# An antibody interface on an Acinetobacter anaerobic dehydrogenase

A tyrosine on one strand of the target, an anaerobic dehydrogenase from Acinetobacter, faces the VH loops of an antibody Fv. Nearby, the VL loops meet a second tyrosine and a loop bearing an arginine and two histidines.

Target sequence: MKVQYFEGGMYEHMCPGCGYLHYIPVHYPFSNGNQWIFNGNLEKPTFEPIISINEYCNYFIKDGFIEYSVNCRHHLAGCKVELPELKLKNYRA

Starting design: VH: EVQLVQSGAEVKKPGSSVKVSCKASGGIFRSSHISWVRQAPGQGLEWMGVIRVYDDYTNYAQKFQGRVTITADESTSTAYMELSSLRSEDTAVYYCARDIDMYDKPGSWGQGTLVTVSS VL: NFMLTQPHSVSESPGKTVTISCTRSSGSIGRRLVQWYQQRPGSAPTTVIYADKKRPSGVPDRFSGSIDSSSNSASLTISGLKTEDEADYYCQSADGKTFTYVFGGGTKLTVL

Backbone model:
């Protein structure tokens, strides 16, 4: 899966441009009022509108692809790439 | 508010190892990138390596490759740095640091851990 | 990999303005965010500028950051200098693909 539910009504995805997990509020807005519409497809996610939580990494996600604004502060600025699969970590004693 | 609290000072003999802990509170530990940075007396900041907690991806500065191991434990929200084959020039203050997050918040630093290597 | 070069020391009188440069040796300074850290003797570093020009809560507005693409450098400017500003200052950026921190060598600011 390319996105996964996270507590607080959010979905997480790996951002290949900046290398961080990003959290997208869907079911409840952030404190700043931001909230997105998600198509419910964990393998080919679409989020609306454009994701612009900060000034440095702005993109949209459609059908499992991430497309970056040219103004992003990383090496994938202006590129469209497939979202990476999330790694499911099993804790083992 | 994110706080990083490190383990206490250590005195070590040459040839031994040290393991410093860095406990995070506040924020989402799973999404953290934790770097380790050291500072020898009178010297600048020297980056040692980073861990991405989410998938345990690590990258080490070439100088420390083969001697440093950085790990993280999500169940205790704690990162660790282990440095082996200690020598006197490894005497330094060791810091953990958490990166800037996507919500436009500055990173944070642990208080530092003095490691003294002497015979 | 790249290096960040800072002057070894700068000095200026109280009330005046100082600028500390941070020049990137290869690749564009504007591609990755630049942070500035202040370190007083015996203390851990603290952030005074992040994301090129943003101030954390509690940092006075006399601290400012800027980027100059033509010289491939970042700058920390401290106006209205106070004796409490006497410290070491470090710039930091990253390699975009390996998540490697790169620190400048540090600048000792003396307020005379």
């Amino acid at each position: 899966m390319k996105v996964q539910y996270f507590e607080g009504g959010m979905y997480e995805h790996m951002c290949p441009g900046c290398g961080y997990l990003h959290y997208i509020p869907v079911h409840y807005p952030f404190s700043n009022g931001n909230q997105w519409i998600f198509n419910g497809n964990l393998e080919k996610p679409t989020f609306e509108p454009i994701i612009s939580i900060n000034e440095y990494c702005n993109y949209f996600i459609k059908d499992g692809f991430i497309e970056y604004s040219v103004n992003c502060r990383h090496h994938l600025a202006g590129c469209k790439v497939e979202l990476p699969e999330l790694k499911l970590k099993n804790y083992r004693a | 508010e994110v706080q990083l609290v490190q383990s206490g000072a250590e005195v070590k003999k040459p040839g031994s190892s040290v393991k410093v802990s860095c406990k995070a509170s506040g924020g989402i530990f799973r999404s953290s990138h934790i770097s380790w940075v050291r500072q020898a007396p009178g010297q600048g900041l020297e980056w040692m390596g980073v861990i991405r907690v989410y998938d345990d991806y690590t990258n080490y500065a070439q100088k420390f490759q083969g001697r440093v191991t950085i790990t993280a434990d999500e169940s205790t929200s704690t990162a660790y740095m282990e440095l082996s084959s200690l020598r006197s020039e490894d005497t330094a203050v060791y810091y953990c640091a958490r990166d800037i997050d996507m919500y436009d918040k500055p990173g944070s630093w642990g208080q530092g851990t003095l490691v003294t290597v002497s015979s | 990999n790249f290096m960040l070069t800072q002057p070894h020391s700068v000095s200026e009188s109280p009330g005046k303005t100082v600028t500390i440069s941070c020049t990137r040796s290869s690749g564009s300074i504007g591609r990755r965010l630049v942070q500035w850290y202040q370190q007083r003797p015996g203390s851990a570093p603290t952030t005074v500028i992040y994301a090129d020009k943003k101030r954390p809560s509690g940092v006075p507005d006399r601290f400012s950051g800027s980027i100059d693409s033509s010289s491939n450098s970042a700058s920390l400017t401290i106006s209205g200098l106070k004796t409490e500003d006497e410290a070491d200052y470090y710039c930091q950026s990253a390699d975009g693909k390996t998540f490697t921190y790169v620190f400048g060598g540090g600048t000792k600011l003396t307020v005379l």

Every structure and every shift in binding described here comes from computation, not measurement. Numbering runs sequentially along each chain. Binder residues are marked VH or VL, and unmarked residues belong to the target. Each variant is built on, and compared with, the working design, meaning the best so far.

## VH loops around Tyr20 and Leu21

Is the VH S31N variant predicted to bind the target more strongly?

Result: Yes, it is predicted to bind more strongly. VH Ser31 rests against Tyr23, whereas asparagine lies against Tyr20 and Leu21 and hydrogen-bonds to the Leu21 backbone. Its longer polar side chain plausibly reaches a backbone group that serine cannot. The change enters the working design.

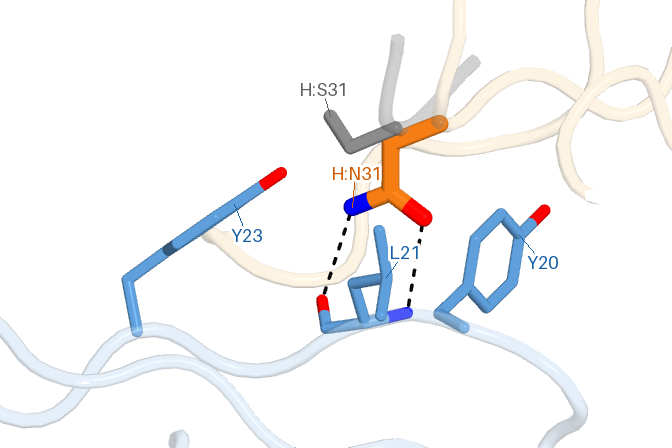
VH S31N, with the old side chain in gray, the new one in orange, and target Tyr20, Leu21 and Tyr23 in blue. In every panel, a dashed line is a polar contact in that particular model; some don't hold up in repeat predictions, and the text doesn't count them.

What happens to predicted binding when the binder carries VH H33N?

Result: Modelled binding deteriorates. VH His33 sits against Gly19 and Tyr20, hydrogen-bonding to the Gly19 backbone and to Tyr20. Asparagine still touches Tyr20 but loses those bonds, perhaps because its amide cannot match the reach and geometry of the ring. Histidine stays.

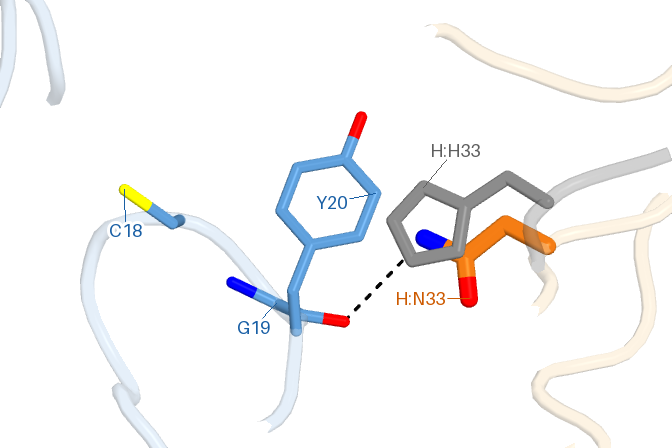
VH H33N beside target Cys18, Gly19 and Tyr20.

Does VH I28K together with VH D99E weaken or strengthen predicted binding?

Result: The pair strengthens it in the model. VH Ile28 leans on Tyr23, while lysine only grazes Phe6 and Tyr23. At VH position 99, either acid merely brushes Tyr20. These contacts do not explain the gain, and neither change can be credited alone. Both are carried forward.

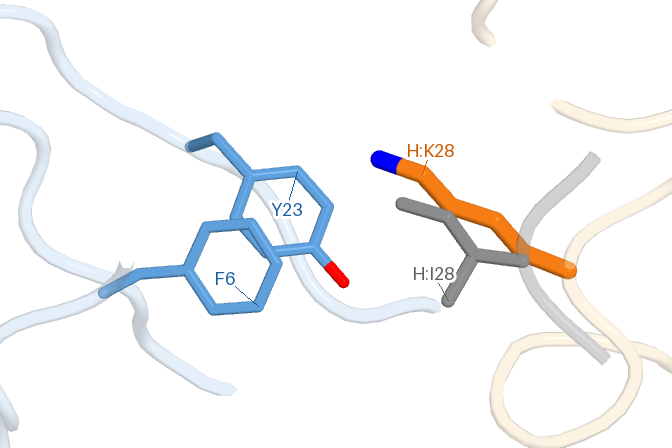
VH I28K with target Phe6 and Tyr23.

Is the VH N31S variant worth synthesizing if the goal is tighter binding?

Result: No, it is predicted to bind far worse. Returning to serine removes the hydrogen bond to the Leu21 backbone and leaves only glancing contact with Tyr20 and Tyr23. This supports the idea that asparagine anchors CDR-H1 to the strand, and VH Asn31 remains.

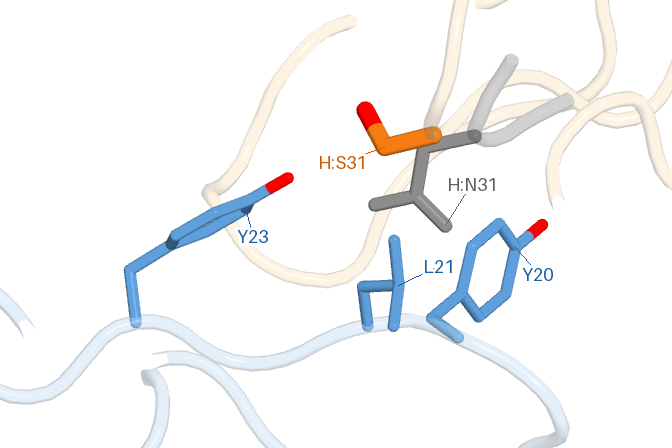
VH N31S near target Tyr20, Leu21 and Tyr23.

## The VH face from Met14 to Lys87

Is the variant with VH Y54M and VH D101L predicted to bind more strongly?

Result: No, its computed binding is weaker. Methionine keeps the contacts of VH Tyr54 with Met14 and Leu21, but loses the contact with Lys87 and the hydrogen bond to its backbone. VH Leu101 meets Tyr20, as the aspartate does. Losing the hold on Lys87 is a plausible cause, though the changes are not separated here. Neither is kept.

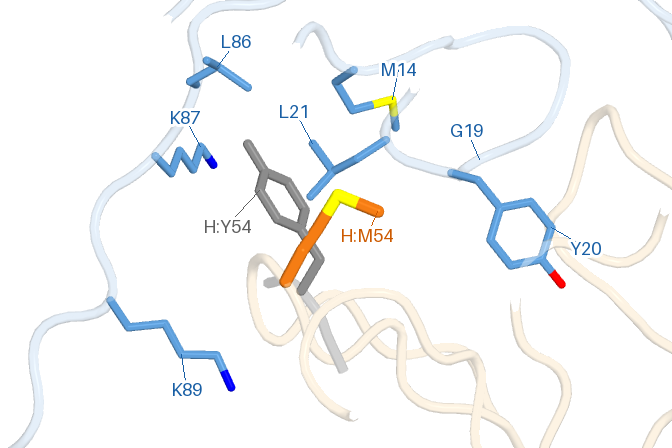
VH Y54M among target residues including Met14, Leu21 and Lys87.

How is binding expected to respond when the binder carries VH H33I?

Result: It is expected to deteriorate sharply. Isoleucine is branched and nonpolar, so its side chain cannot supply histidine's hydrogen bonds to Gly19 and Tyr20. The model gives no reliable placement for this variant, so that explanation rests on chemistry alone. The change is dropped.

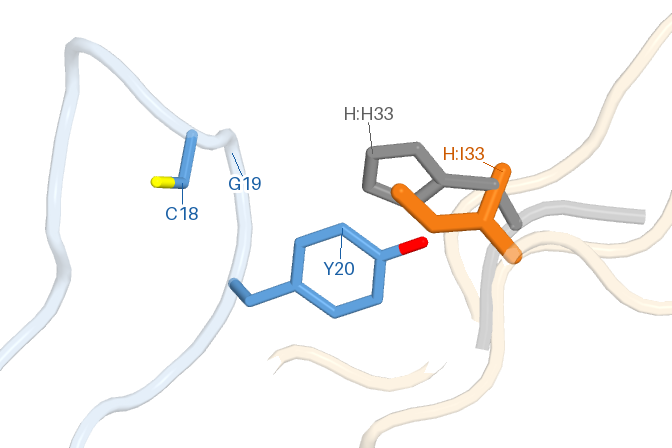
VH H33I with target Cys18, Gly19 and Tyr20.

## CDR-L2 beside Tyr56 and Arg73

Does VL D52Y weaken or strengthen modelled binding?

Result: It weakens predicted binding. VL Asp52 forms a salt bridge with Arg73. Tyrosine lies against Tyr56 and Arg73 but carries no charge, and the backbone hydrogen bond from VL Arg32 to Arg73 also disappears. Aromatic contact apparently does not repay the lost charge pairing, so aspartate stays.

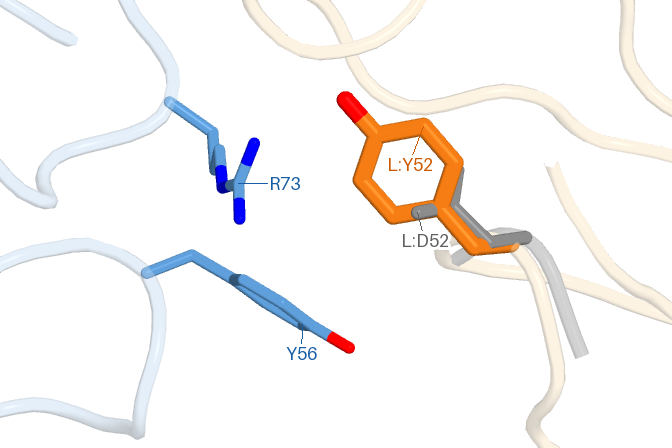
VL D52Y next to target Tyr56 and Arg73.

## CDR-H1 along the strand, and CDR-L2 at Tyr56

Is VH N31F worth making in pursuit of tighter binding?

Result: No, it is predicted to bind worse. Phenylalanine spreads over Phe6, Glu12, Leu21, His22 and Tyr23, yet cannot make asparagine's hydrogen bond to the Leu21 backbone. VH His33 also loses its bond to Tyr20. Broad contact seems to matter less here than well-placed polar groups, and the working design is unchanged.

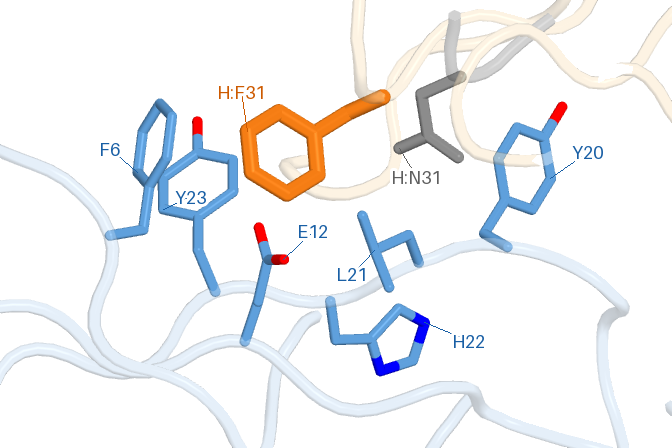
VH N31F amid target Phe6, Glu12, Tyr20, Leu21, His22 and Tyr23.

Is the variant combining VH H33R and VL A51E predicted to bind more tightly?

Result: No, it is predicted to bind much more weakly. VH Arg33 hydrogen-bonds to the Gly19 backbone and Tyr20, as histidine does, and also to the Cys18 backbone. VL Glu51 keeps alanine's contact with Tyr56 and adds a backbone hydrogen bond to it. The contacts do not account for the loss, which could come from either larger, charged side chain. Both are set aside.

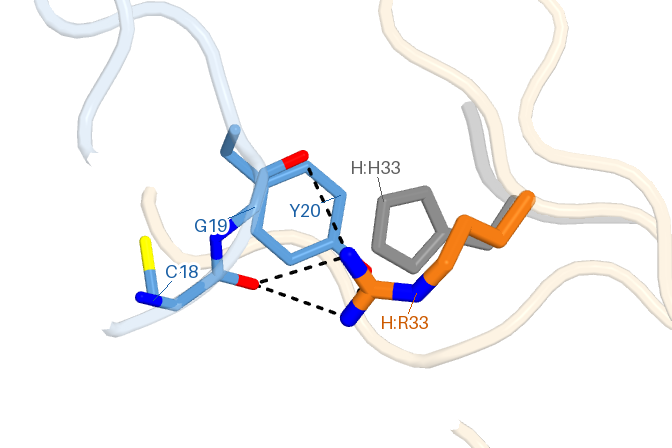
VH H33R alongside target Cys18, Gly19 and Tyr20.

What happens to computed binding with VH N31W?

Result: Computed binding falls steeply. Tryptophan covers Phe6, Met10, Glu12, Leu21 and Tyr23 and hydrogen-bonds to Glu12. However, the bond to the Leu21 backbone is gone, and VH His33 loses its close fit against Gly19 and its bond to Tyr20. As with phenylalanine, a bulky ring appears to unsettle its neighbour. Asparagine is retained.

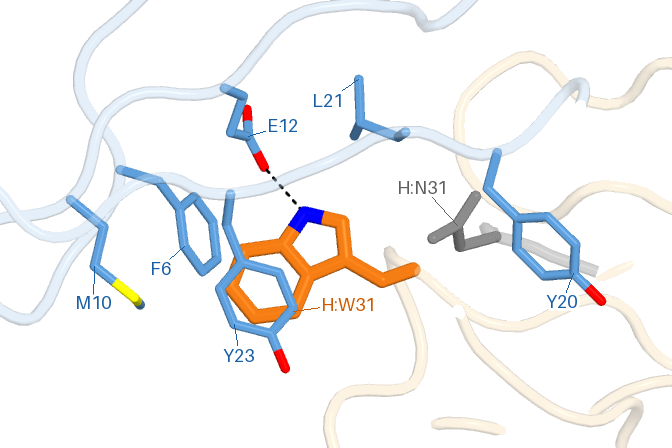
VH N31W with target Phe6, Met10, Glu12, Tyr20, Leu21 and Tyr23.

## CDR-L1 at the histidine loop, and CDR-H1 at Tyr20

Does VH H33N combined with VL R32E weaken or strengthen predicted binding?

Result: Neither; the prediction holds steady. VH Asn33 again lacks histidine's hydrogen bonds to Gly19 and Tyr20, while VL Glu32 gains one to the His75 backbone. Since VH H33N alone is unfavorable in an earlier working design, the VL change may be offsetting it. The pair is not adopted.

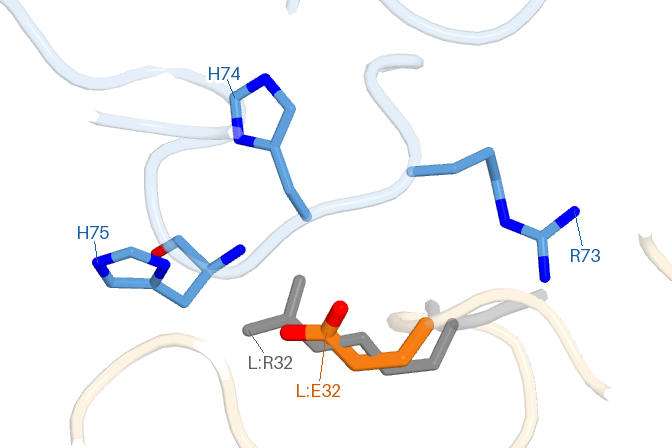
VL R32E beside target Arg73, His74 and His75.

Is VL R32E on its own worth synthesizing for tighter binding?

Result: Yes, it is predicted to bind better. VL Arg32 lies against His74 and His75. Glutamate trades those contacts for a hydrogen bond to the His75 backbone and preserves the backbone bond to Arg73, while VL Arg31 settles against His74. An acid may also suit a position so close to Arg73 better than another positive charge. The change joins the working design.

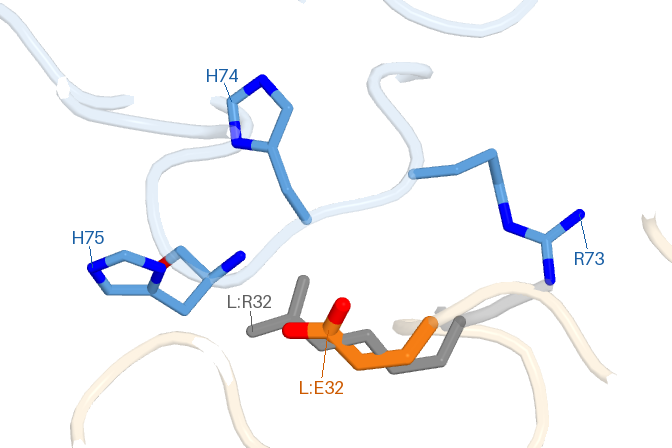
VL R32E with target residues Arg73, His74 and His75.

## CDR-H3 and the neighbouring VH loops

Is the variant with VH R30Y and VH M102F predicted to bind more strongly?

Result: No, its predicted binding is comparable. VH Tyr30 exchanges arginine's salt bridge with Glu12 for contact with Leu21 and a hydrogen bond to Tyr23. VH Phe102 keeps methionine's contacts with Cys18 and Tyr56 and its backbone bond to Asn54, but touches Cys57 and His74 instead of Ile53. The changes may each be neutral or may cancel. Neither is carried forward.

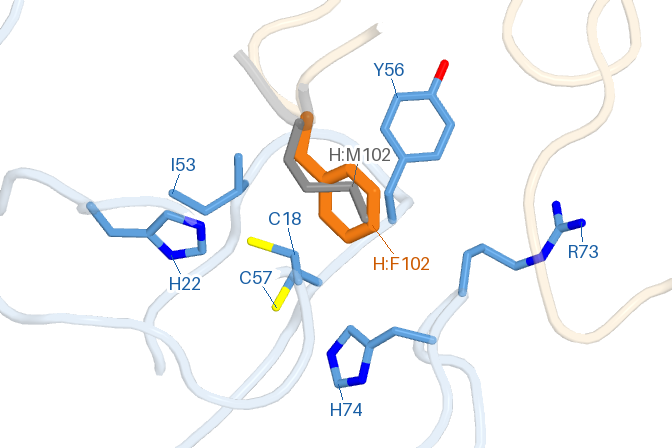
VH M102F among target residues including Cys18, Ile53, Tyr56, Cys57 and His74.

What is expected of binding when the binder carries VH Y54Q?

Result: Binding is expected to worsen. Like methionine, glutamine reaches Met14 and Leu21 but gives up Lys87 and the hydrogen bond to its backbone. With this position now changed alone, it seems likelier that tyrosine's rigid ring and hydroxyl help by spanning these parts of the target. VH Tyr54 stays.

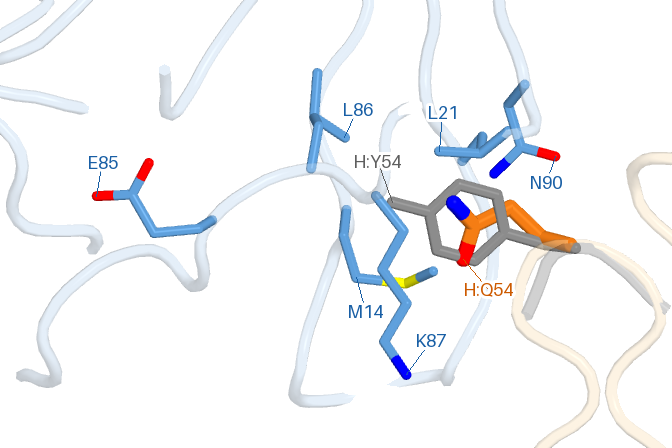
VH Y54Q near target residues including Met14, Leu21 and Lys87.

Does VH D101S weaken or strengthen computed binding?

Result: Neither; computed binding stays level. Serine touches Tyr20 as aspartate does, and no other contact shifts, suggesting that the negative charge contributes little here. The working design keeps aspartate.

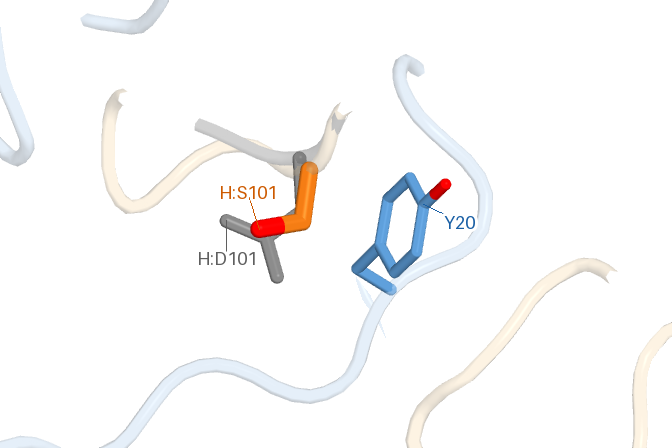
VH D101S next to target Tyr20.

Is the variant with VH R30F and VH Y103I worth making for tighter binding?

Result: Probably not; predicted binding looks unchanged. VH Phe30 loses the Glu12 salt bridge but meets Leu21, Asn90 and Arg92. VH Tyr103 contacts His22 and Ile53 and hydrogen-bonds to the Tyr23 backbone, whereas isoleucine only skims Ile53 and Asn54. A gain at one position could mask a loss at the other. Neither change is kept.

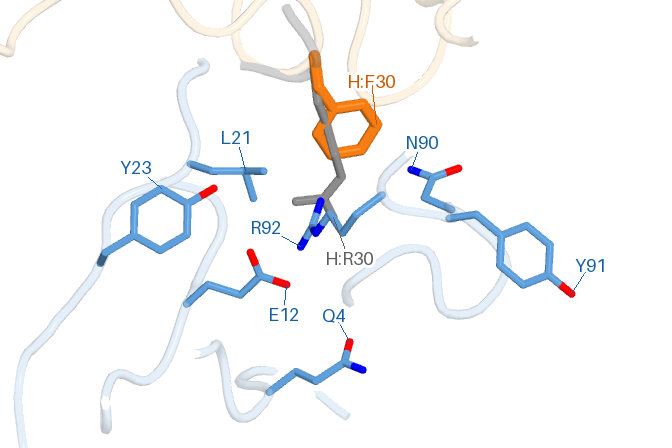
VH R30F with target residues including Glu12, Leu21, Asn90 and Arg92.

Is the variant pairing VH H33V with VH Y103L predicted to bind more strongly?

Result: No, its modelled binding is far weaker. VH Val33 touches Tyr20 without histidine's hydrogen bonds, and VH Leu103 makes no lasting contact where tyrosine reaches His22, Tyr23 and Ile53. The earlier VH H33I result casts suspicion on valine, but either change may contribute. Both are discarded.

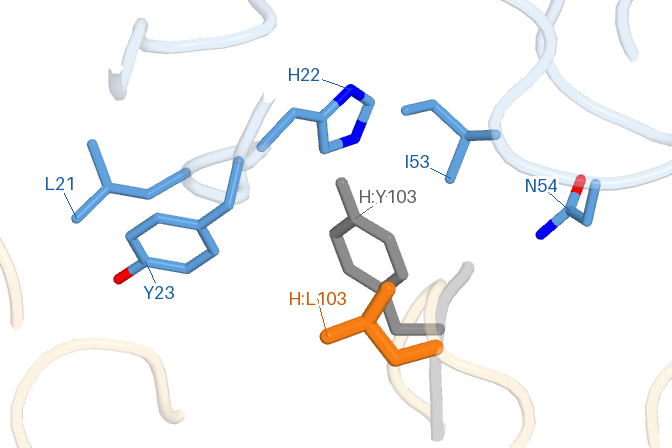
VH Y103L with target Leu21, His22, Tyr23, Ile53 and Asn54.

What happens to predicted binding when the binder carries VH N31S and VH M102F?

Result: Predicted binding deteriorates greatly. VH Ser31 loses the Leu21 backbone bond and scarcely reaches Tyr20, while VH Phe102 again swaps Ile53 for Cys57 and His74. Serine is the likelier cause, since VH N31S alone also gives a large predicted loss. The working design stands.

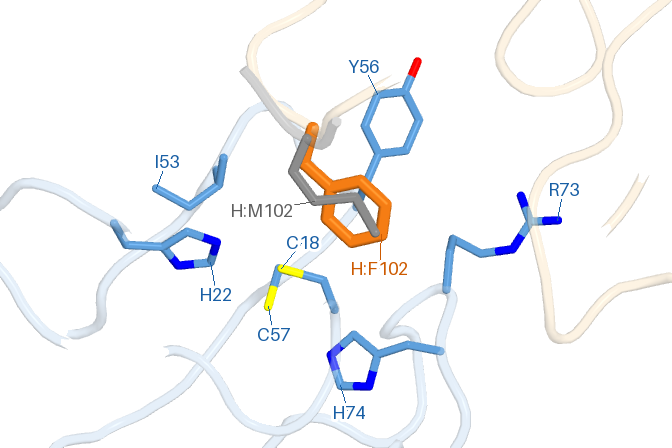
VH M102F beside target Cys18, His22, Ile53, Tyr56, Cys57, Arg73 and His74.

## The whole interface

The best design overall carries VH I28K, VH S31N, VH D99E and VL R32E. It is predicted to bind far better than the starting design, and its interface is modelled with confidence.

Final design: VH: EVQLVQSGAEVKKPGSSVKVSCKASGGKFRNSHISWVRQAPGQGLEWMGVIRVYDDYTNYAQKFQGRVTITADESTSTAYMELSSLRSEDTAVYYCAREIDMYDKPGSWGQGTLVTVSS VL: NFMLTQPHSVSESPGKTVTISCTRSSGSIGRELVQWYQQRPGSAPTTVIYADKKRPSGVPDRFSGSIDSSSNSASLTISGLKTEDEADYYCQSADGKTFTYVFGGGTKLTVL

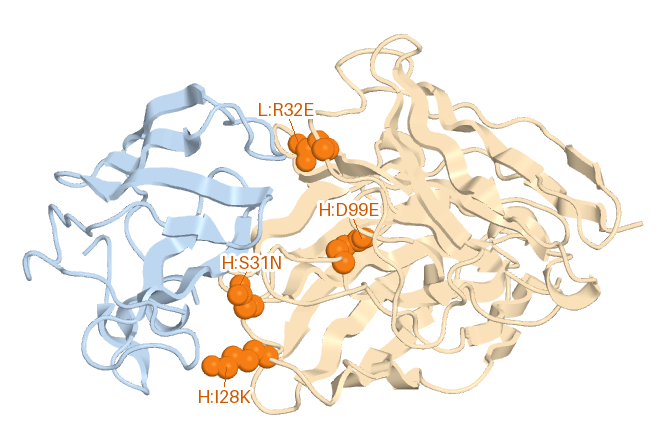
The final complex, with the target in pale blue, the binder in pale orange and the side chains that differ from the start as orange spheres.

The predictions favor side chains that hydrogen-bond to this target's backbone: asparagine at VH 31 for Leu21, histidine at VH 33 for Gly19, tyrosine at VH 54 for Lys87, and glutamate at VL 32 for His75. They also favor aspartate at VL 52, opposite the charge of Arg73. VH Lys28 and VH Glu99 are supported only as a pair, although the lysine forms a salt bridge with Glu7 in the final model.

There appears to be more freedom at VH 101, which accepts serine. Aromatic residues at VH 30 and VH 102 may be tolerated, but the evidence there, as at VH 103, comes only from paired changes.

The predictions argue against serine or large aromatic rings at VH 31, asparagine or branched nonpolar residues at VH 33, flexible substitutes for VH Tyr54, and tyrosine in place of VL Asp52. At these positions they favor a polar group of suitable reach and shape over a side chain that simply covers more surface.